The target was a UrcA family protein from Kordiimonadales, possibly just one domain of it.

Target sequence: MKRSTFAFALLAVSLGAVPAAAENCGEPPLTVPSIPGDGGALTTDELRDARDTVIAYSNSVDAYLACMDERMVKLSPYMTKDQYARWTEDSNALHDGRRDLQIKLNEAIRAYRRAQG

Starting nanobody, numbered sequentially along the chain: EVQLLESGGGLVQPGGSLRLSCAASGRDLFIDEMGWFRQAPGKGREFVATIRRSGGSTYYGDSVKGRFTISRDNSKNTAYLQMNSLRAEDTAVYYCAAFPWVDPSIDRLKEVDYWGQGTQVTVSS

Predicted starting complex, target first:
């Protein structure tokens, strides 16, 4: 089976890995997109594109987490401690990545403002 | 740069109502939210309510949900906070705030770019 972050391995049950059928939610969006760090060097359009990237990533995290919350009601009685720990780690990484990306965007906006002076 | 001017504070009896206004002037292309925080004596600033310019989405602190309503008049660049069923614990200085788009899961206080000077609301018990 293709390993997709323990894609519904709980359907495979006895082994503790999550198989592809569990991928109703898809892969967790753990890869945080890049945005430019030097907002002072950006055009207005480039900064808008960075904002749109952050918003799109945030929406993908929300969609994944909402889907996984529903699945966890069904899956939690069958999960091993390791599977649950990894889901918790992925969830925490998504929250942290989204927060850090938001902070970076807002710092870029502040640098852009300073450069407009 | 954006300047925020609050008005509408005052003294009110418990159970009463007040309406706060926050007029914004100046320009900042990346400000998308306006709202209120409040600070009671001896406490930190607490999130009260915010409204997004785009789409008009509103968010409320748990202690005010159901009693306070935030709205916006884009033609006047002004946000309003309707405060109903006021209680003694609502006594505070209310600060208007403006900030960029912020994910709902993020602490808005740390992302505020512009603050007003504050308006006192006192609910006498």
């Amino acid at each position: 089976m293709k390993r997709s972050t323990f894609a519904f391995a709980l359907l495979a049950v006895s082994l503790g890995a999550v198989p592809a059928a569990a991928e109703n939610c898809g892969e967790p969006p753990l890869t945080v997109p890049s945005i430019p760090g030097d907002g002072g060097a950006l055009t207005t359009d480039e900064l808008r594109d960075a904002r749109d990237t952050v918003i799109a990533y945030s929406n993908s995290v929300d969609a994944y987490l909402a889907c996984m919350d529903e699945r966890m009601v069904k899956l939690s009685p069958y999960m091993t401690k390791d599977q649950y720990a990894r889901w918790t780690e992925d969830s925490n990484a998504l929250h942290d990545g989204r927060r850090d990306l938001q902070i970076k965007l807002n710092e870029a906006i502040r640098a852009y403002r300073r450069a407009q002076g | 740069e954006v300047q925020l001017l609050e008005s509408g504070g005052g003294l009110v009896q418990p159970g009463g109502s007040l309406r706060l206004s926050c007029a914004a002037s100046g320009r900042d292309l990346f400000i998308d939210e306006m709202g209120w925080f409040r600070q009671a004596p001896g406490k930190g600033r607490e999130f009260v309510a915010t409204i997004r310019r785009s789409g008009g989405s509103t968010y409320y602190g748990d202690s005010v949900k159901g009693r306070f309503t935030i709205s916006r008049d884009n033609s006047k660049n002004t946000a309003y906070l309707q405060m109903n069923s006021l209680r003694a614990e609502d006594t505070a200085v209310y600060y208007c705030a403006a900030f960029p788009w912020v994910d709902p899961s993020i602490d808005r206080l740390k992302e505020v770019d512009y603050w007003g000077q504050g308006t006192q609301v006192t609910v006498s018990s």

All structures and binding effects here came from computation, and none was measured.

The first variant combined P100R and Y114R in the nanobody's CDR3. P100 had rested against target N106, while Y114 only grazed target R113. Computed binding went down sharply, and the starting design remained the incumbent. No reliable pose emerged, but two extra positive charges were probably unwelcome near the target's arginines.

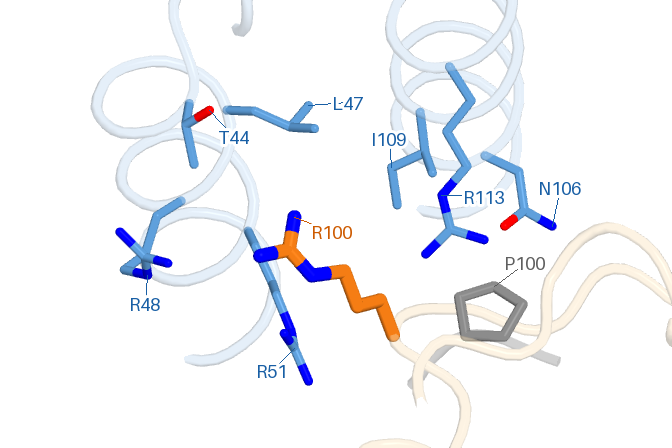
P100R near target N106, I109 and R113, with the old side chain in gray, the new one in orange and target residues in blue. In every panel, a dashed line is a polar contact in that particular model; the discussion ignores those that don't recur across predictions.

Next came L29E in CDR1 and I106T in CDR3. L29 had hardly reached target T44, and I106 had leaned on target R99. By the model, this variant was more likely to bind, and it became the incumbent. E29 formed a salt bridge with target R48, while T106 sat against target Q102 and hydrogen-bonded to it. Turning a mostly idle leucine into a partner for an arginine plausibly helped, though either mutation could have contributed.

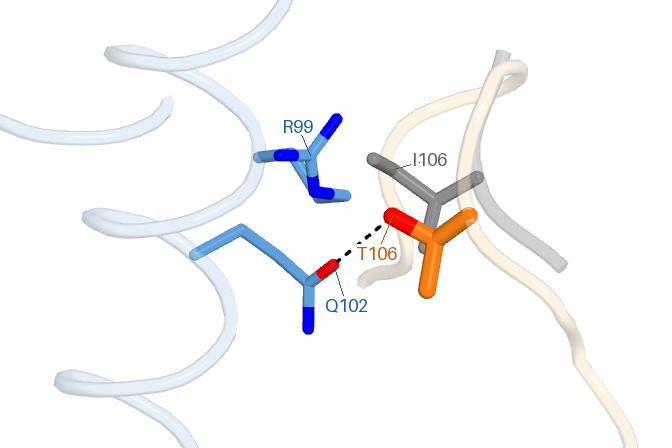
I106T with target R99 and Q102.

D28S and E111D altered two acidic residues. D28 had paired with target R113, while E111 had formed a salt bridge with target R110 and hydrogen bonds with target Q102, N106 and R110. Computed binding dropped steeply, and the pair was discarded. The model could not place the variant with confidence. Serine gave up a charge, and aspartate, one carbon shorter than glutamate, may have fallen short of its partners.

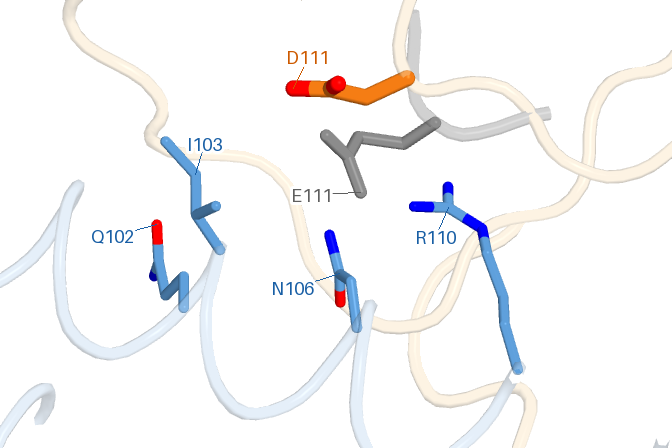
E111D beside target Q102, N106 and R110.

The fourth variant carried E29A and F30G in CDR1. E29 had held target R48, and the F30 ring had nestled among target T44, L47, R48, R51, I109 and Y112. The result was far less likely to bind, by the model, so the incumbent stayed. There was no dependable pose to inspect. Presumably glycine left the ring's largely hydrophobic site empty, while alanine could not replace the salt bridge.

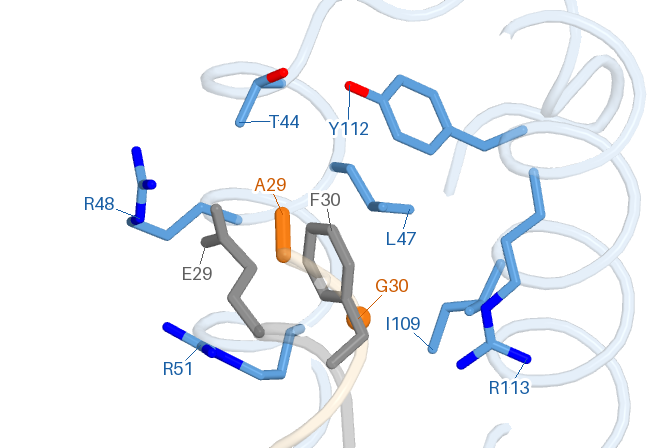
F30G and E29A with target residues including L47, R48, I109 and Y112.

E111L was then paired with Y114R. E111 had made polar contacts with target Q102, N106 and R110, and Y114 had brushed target R113. Computed binding went down, and neither mutation was kept. L111 scarcely touched the glutamate's old partners, and R114 put a positive charge close to target R113. Binder D113 also stopped packing against that arginine, although E29 gained a salt bridge with target R51. Lost polar bonds and added repulsion likely outweighed that gain.

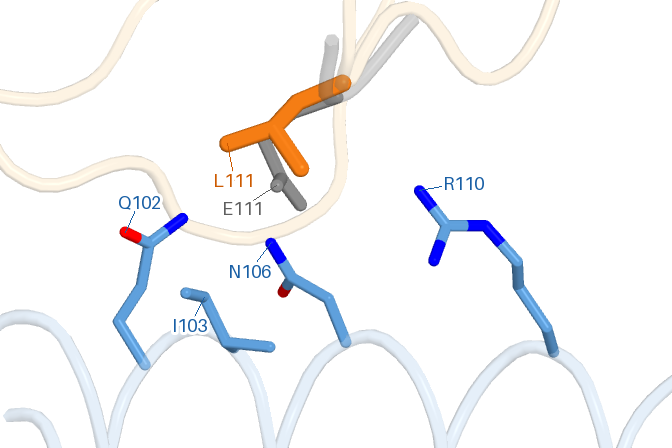
E111L near target Q102, N106 and R110.

The sixth variant made two conservative CDR3 mutations, D103N and S105T. D103 had formed a salt bridge with target R98, hydrogen-bonded to target S58 and packed against target R98 and Q102. S105 had lain at the fringe of target R98 and R99. Computed binding went up substantially, giving a new incumbent.

N103 lost the salt bridge but kept the packing and the S58 bond, and added hydrogen bonds to target Q102 and the backbone of R98. T105 only skimmed R98. An amide can donate hydrogen bonds as well as accept them, which may have suited this spot. Losing the charge may also have helped, since D103 had sat near target D62 in the starting design. The contacts pointed toward N103, but it was never tested apart from T105.

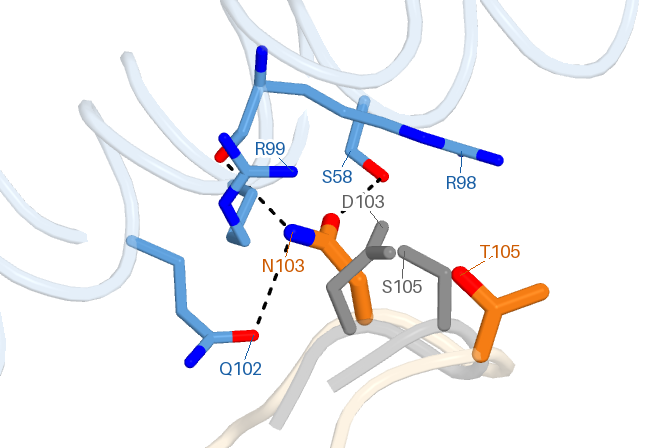
D103N and S105T with target S58, R98, R99 and Q102.

V102L came with T106I, a return to the original isoleucine. V102 had packed against target Q102, which T106 by now touched only lightly. The model rated this variant more likely to bind, and it took over as incumbent. L102 still lay against Q102, I106 contacted target R99 and Q102, and the backbone of binder W101 gained a hydrogen bond to Q102. Meanwhile P100 eased off target N106, and N103 lost its bonds to target S58 and the R98 backbone. Fuller hydrophobic packing may have more than paid for those losses. Since each direction of the swap at binder position 106 had come with a gain and a second mutation, neither residue was shown to be preferable.

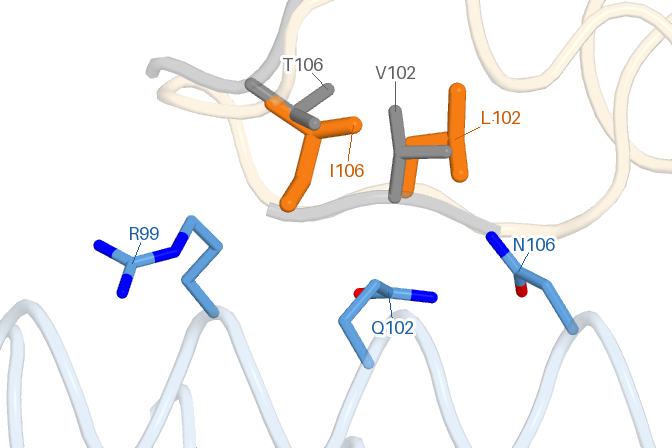
V102L and T106I beside target R99, Q102 and N106.

Variant eight introduced E29Q and F30K. E29 had been paired with target R48, and F30 had filled the site lined by target L47, I109, Y112 and their neighbors. Computed binding fell a long way, leaving the incumbent in place. No trustworthy pose was found. Glutamine kept the shape of glutamate without its charge, and lysine probably fitted badly in a greasy site bordered by target R48 and R51.

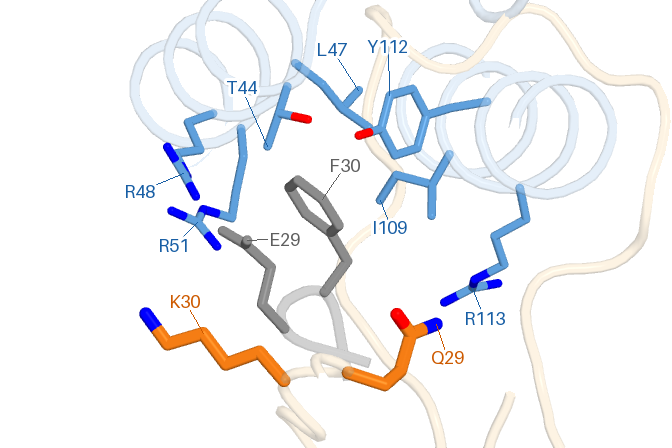
F30K and E29Q laid onto the earlier design's pose, near target L47, R48, R51 and Y112.

P100E and E111I followed. P100 was only just touching target N106 and I109, whereas E111 had a hydrogen bond to target N106 and a salt bridge with target R110. By the model, the pair was much less likely to bind, and it was dropped. The pose was uncertain. Isoleucine could make neither of the glutamate's bonds, and removing proline may have loosened the loop, which would also fit the earlier P100R result.

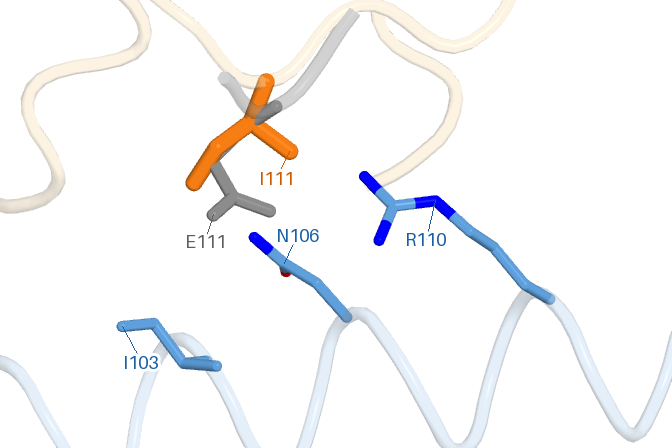
E111I laid onto the earlier design's pose, with target I103, N106 and R110.

The tenth variant joined E29Y to W101V. E29 had supplied the salt bridge to target R48. W101 had lain across target I55, S58 and Q102, with its backbone hydrogen-bonded to Q102. Computed binding went down heavily, and the incumbent stood. The model settled on no clear pose. Tyrosine lacked the negative charge, and valine was probably too small to cover the surface beneath the tryptophan.

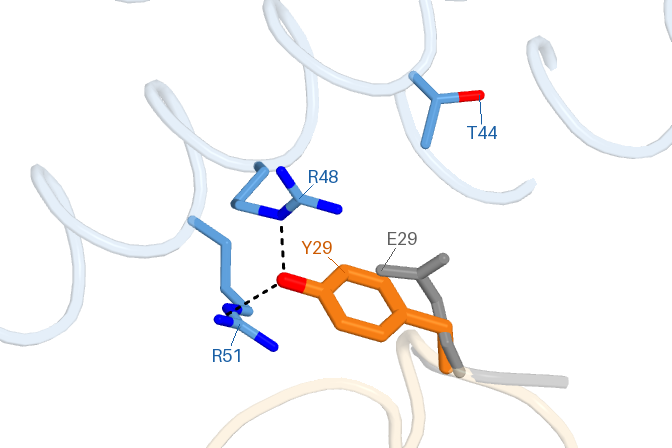
E29Y near target T44, R48 and R51.

F30V and W101L swapped two aromatic residues for aliphatic ones. F30 had occupied the site around target L47, I109 and Y112, and W101 the patch at target I55, S58 and Q102. This variant was far less likely to bind, according to the model, and was set aside. It also lacked a convincing pose. Both replacements were hydrophobic, suggesting that size or ring shape mattered at one or both positions.

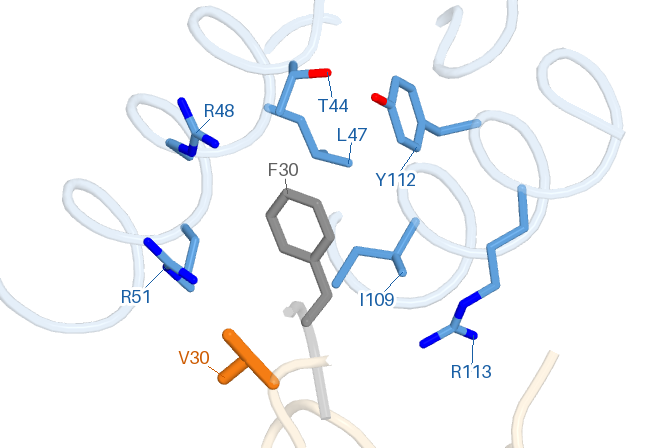
F30V laid onto the earlier design's pose, among target residues including L47, I109 and Y112.

D28K and Y114P changed two residues facing target R113. D28 had formed a salt bridge with it, and Y114 by this stage both packed against it and hydrogen-bonded to it. Computed binding plunged, so neither was retained. Without a firm pose, the reason could only be inferred: lysine would repel the arginine, and proline would remove the tyrosine's contacts and might distort the backbone.

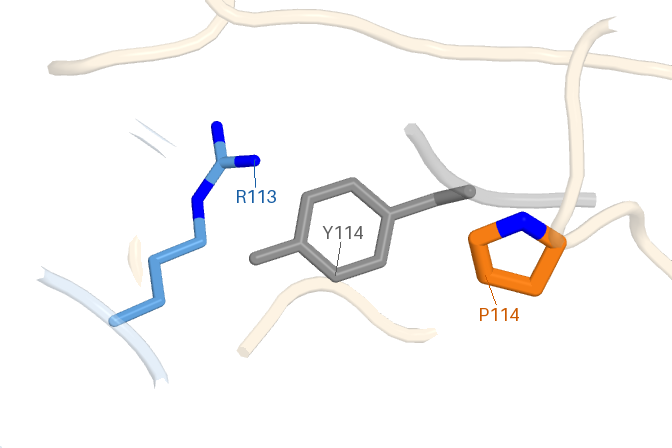
Y114P laid onto the earlier design's pose, beside target R113.

In variant thirteen, the mutations were D28M and T105D. D28 had been the charge partner of target R113, and T105 had made only glancing contact with target R98. The model judged the variant much less likely to bind, and the incumbent was unchanged.

D105 formed a salt bridge with target R98, hydrogen-bonded to target H95 and packed against H95 and R99. M28 hardly met target R113, which instead contacted binder I31 and the backbone of binder R27 and E29. The salt bridges from E29 to target R48 and from binder D113 to target R113 both disappeared. The new contacts apparently could not make up for the disrupted charge pairing.

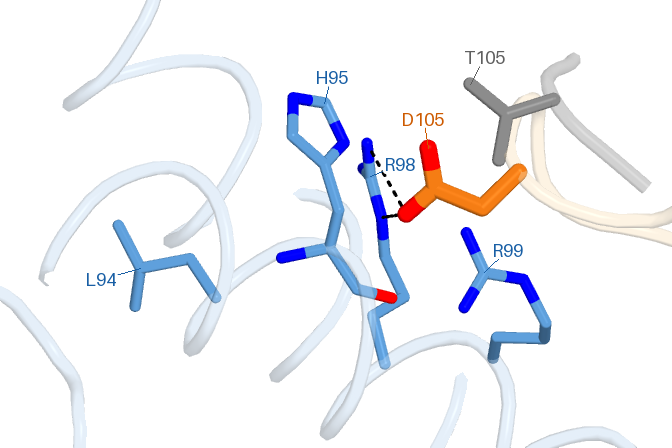
T105D with target H95, R98 and R99.

D28G was tried alongside D113K. D28 had paired with target R113, while binder D113 had formed salt bridges with target R110 and R113 and packed against the latter. Computed binding went far down, and the pair was rejected. No pose could be assigned with confidence. Removing one acid and reversing the charge of another probably left these arginines facing repulsion where they had found partners.

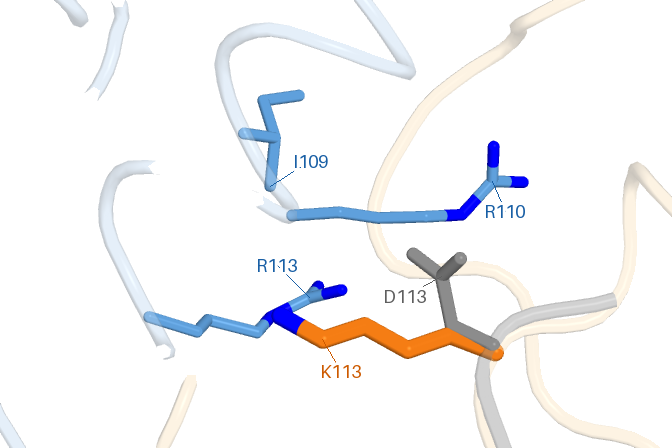
D113K laid onto the earlier design's pose, near target I109, R110 and R113.

Another CDR3 variant combined I106W and V112G. I106 had rested on target R99 and Q102, and V112 had just reached target R110. By the model, binding became far less likely, and the incumbent held. W106 packed against target H95 and hydrogen-bonded to it, while G112 made no consistent contact. Binder W101 and N103 each lost a hydrogen bond to target Q102, and F30 slipped off target T44. P100 gained packing on target N106 and I109, and E111 a backbone hydrogen bond to target R110. The bulky tryptophan, the flexible glycine or both may have shifted the loop away from its hold on Q102.

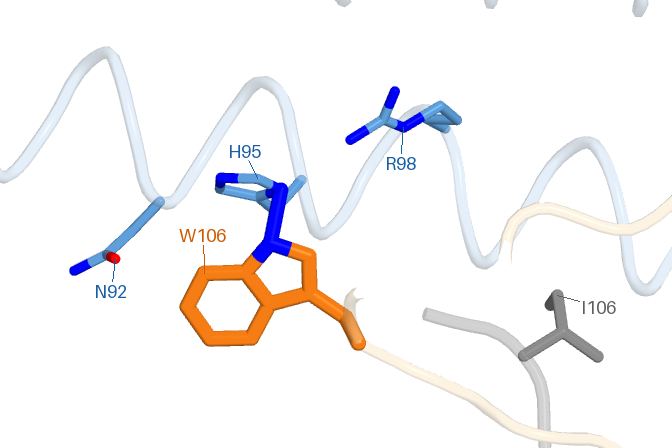
I106W near target N92, H95 and R98, with the old binder laid onto the new pose.

The best design overall was the seventh variant, which differed from the start by L29E, V102L, D103N and S105T. Its computed binding was far above the starting design's, and its interface was predicted with confidence.

Final sequence: EVQLLESGGGLVQPGGSLRLSCAASGRDEFIDEMGWFRQAPGKGREFVATIRRSGGSTYYGDSVKGRFTISRDNSKNTAYLQMNSLRAEDTAVYYCAAFPWLNPTIDRLKEVDYWGQGTQVTVSS

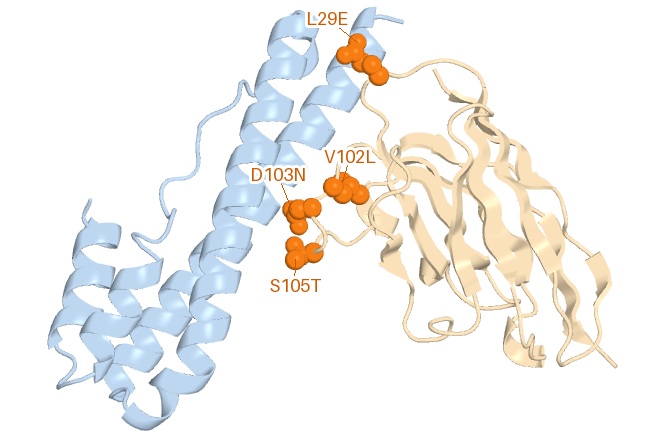
The whole final complex, with the target in pale blue, the binder in pale orange and side chains that differ from the start as orange spheres.

Every variant carried two mutations, so preferences at single positions remained inferences. Taken together, the predictions favored acidic binder residues facing the arginines on the target's helices: D28 at R113, E29 at R48, D113 at R110 and R113, and the longer E111 reaching N106 and R110. They also favored large aromatic side chains, with binder F30 in the site around target L47, I109 and Y112, and binder W101 over target I55 and S58. Binder Y114 added contact with target R113.

Around target R98, R99 and Q102, the preferred combination was a neutral hydrogen-bonding amide, N103, with the medium-sized hydrophobic residues L102 and I106. The predictions argued against adding positive charge near the target's arginines, neutralizing or shortening the acids that paired with them, shrinking the aromatics, replacing P100 with a charged residue, or reshaping CDR3 at the expense of its hydrogen bonds to target Q102.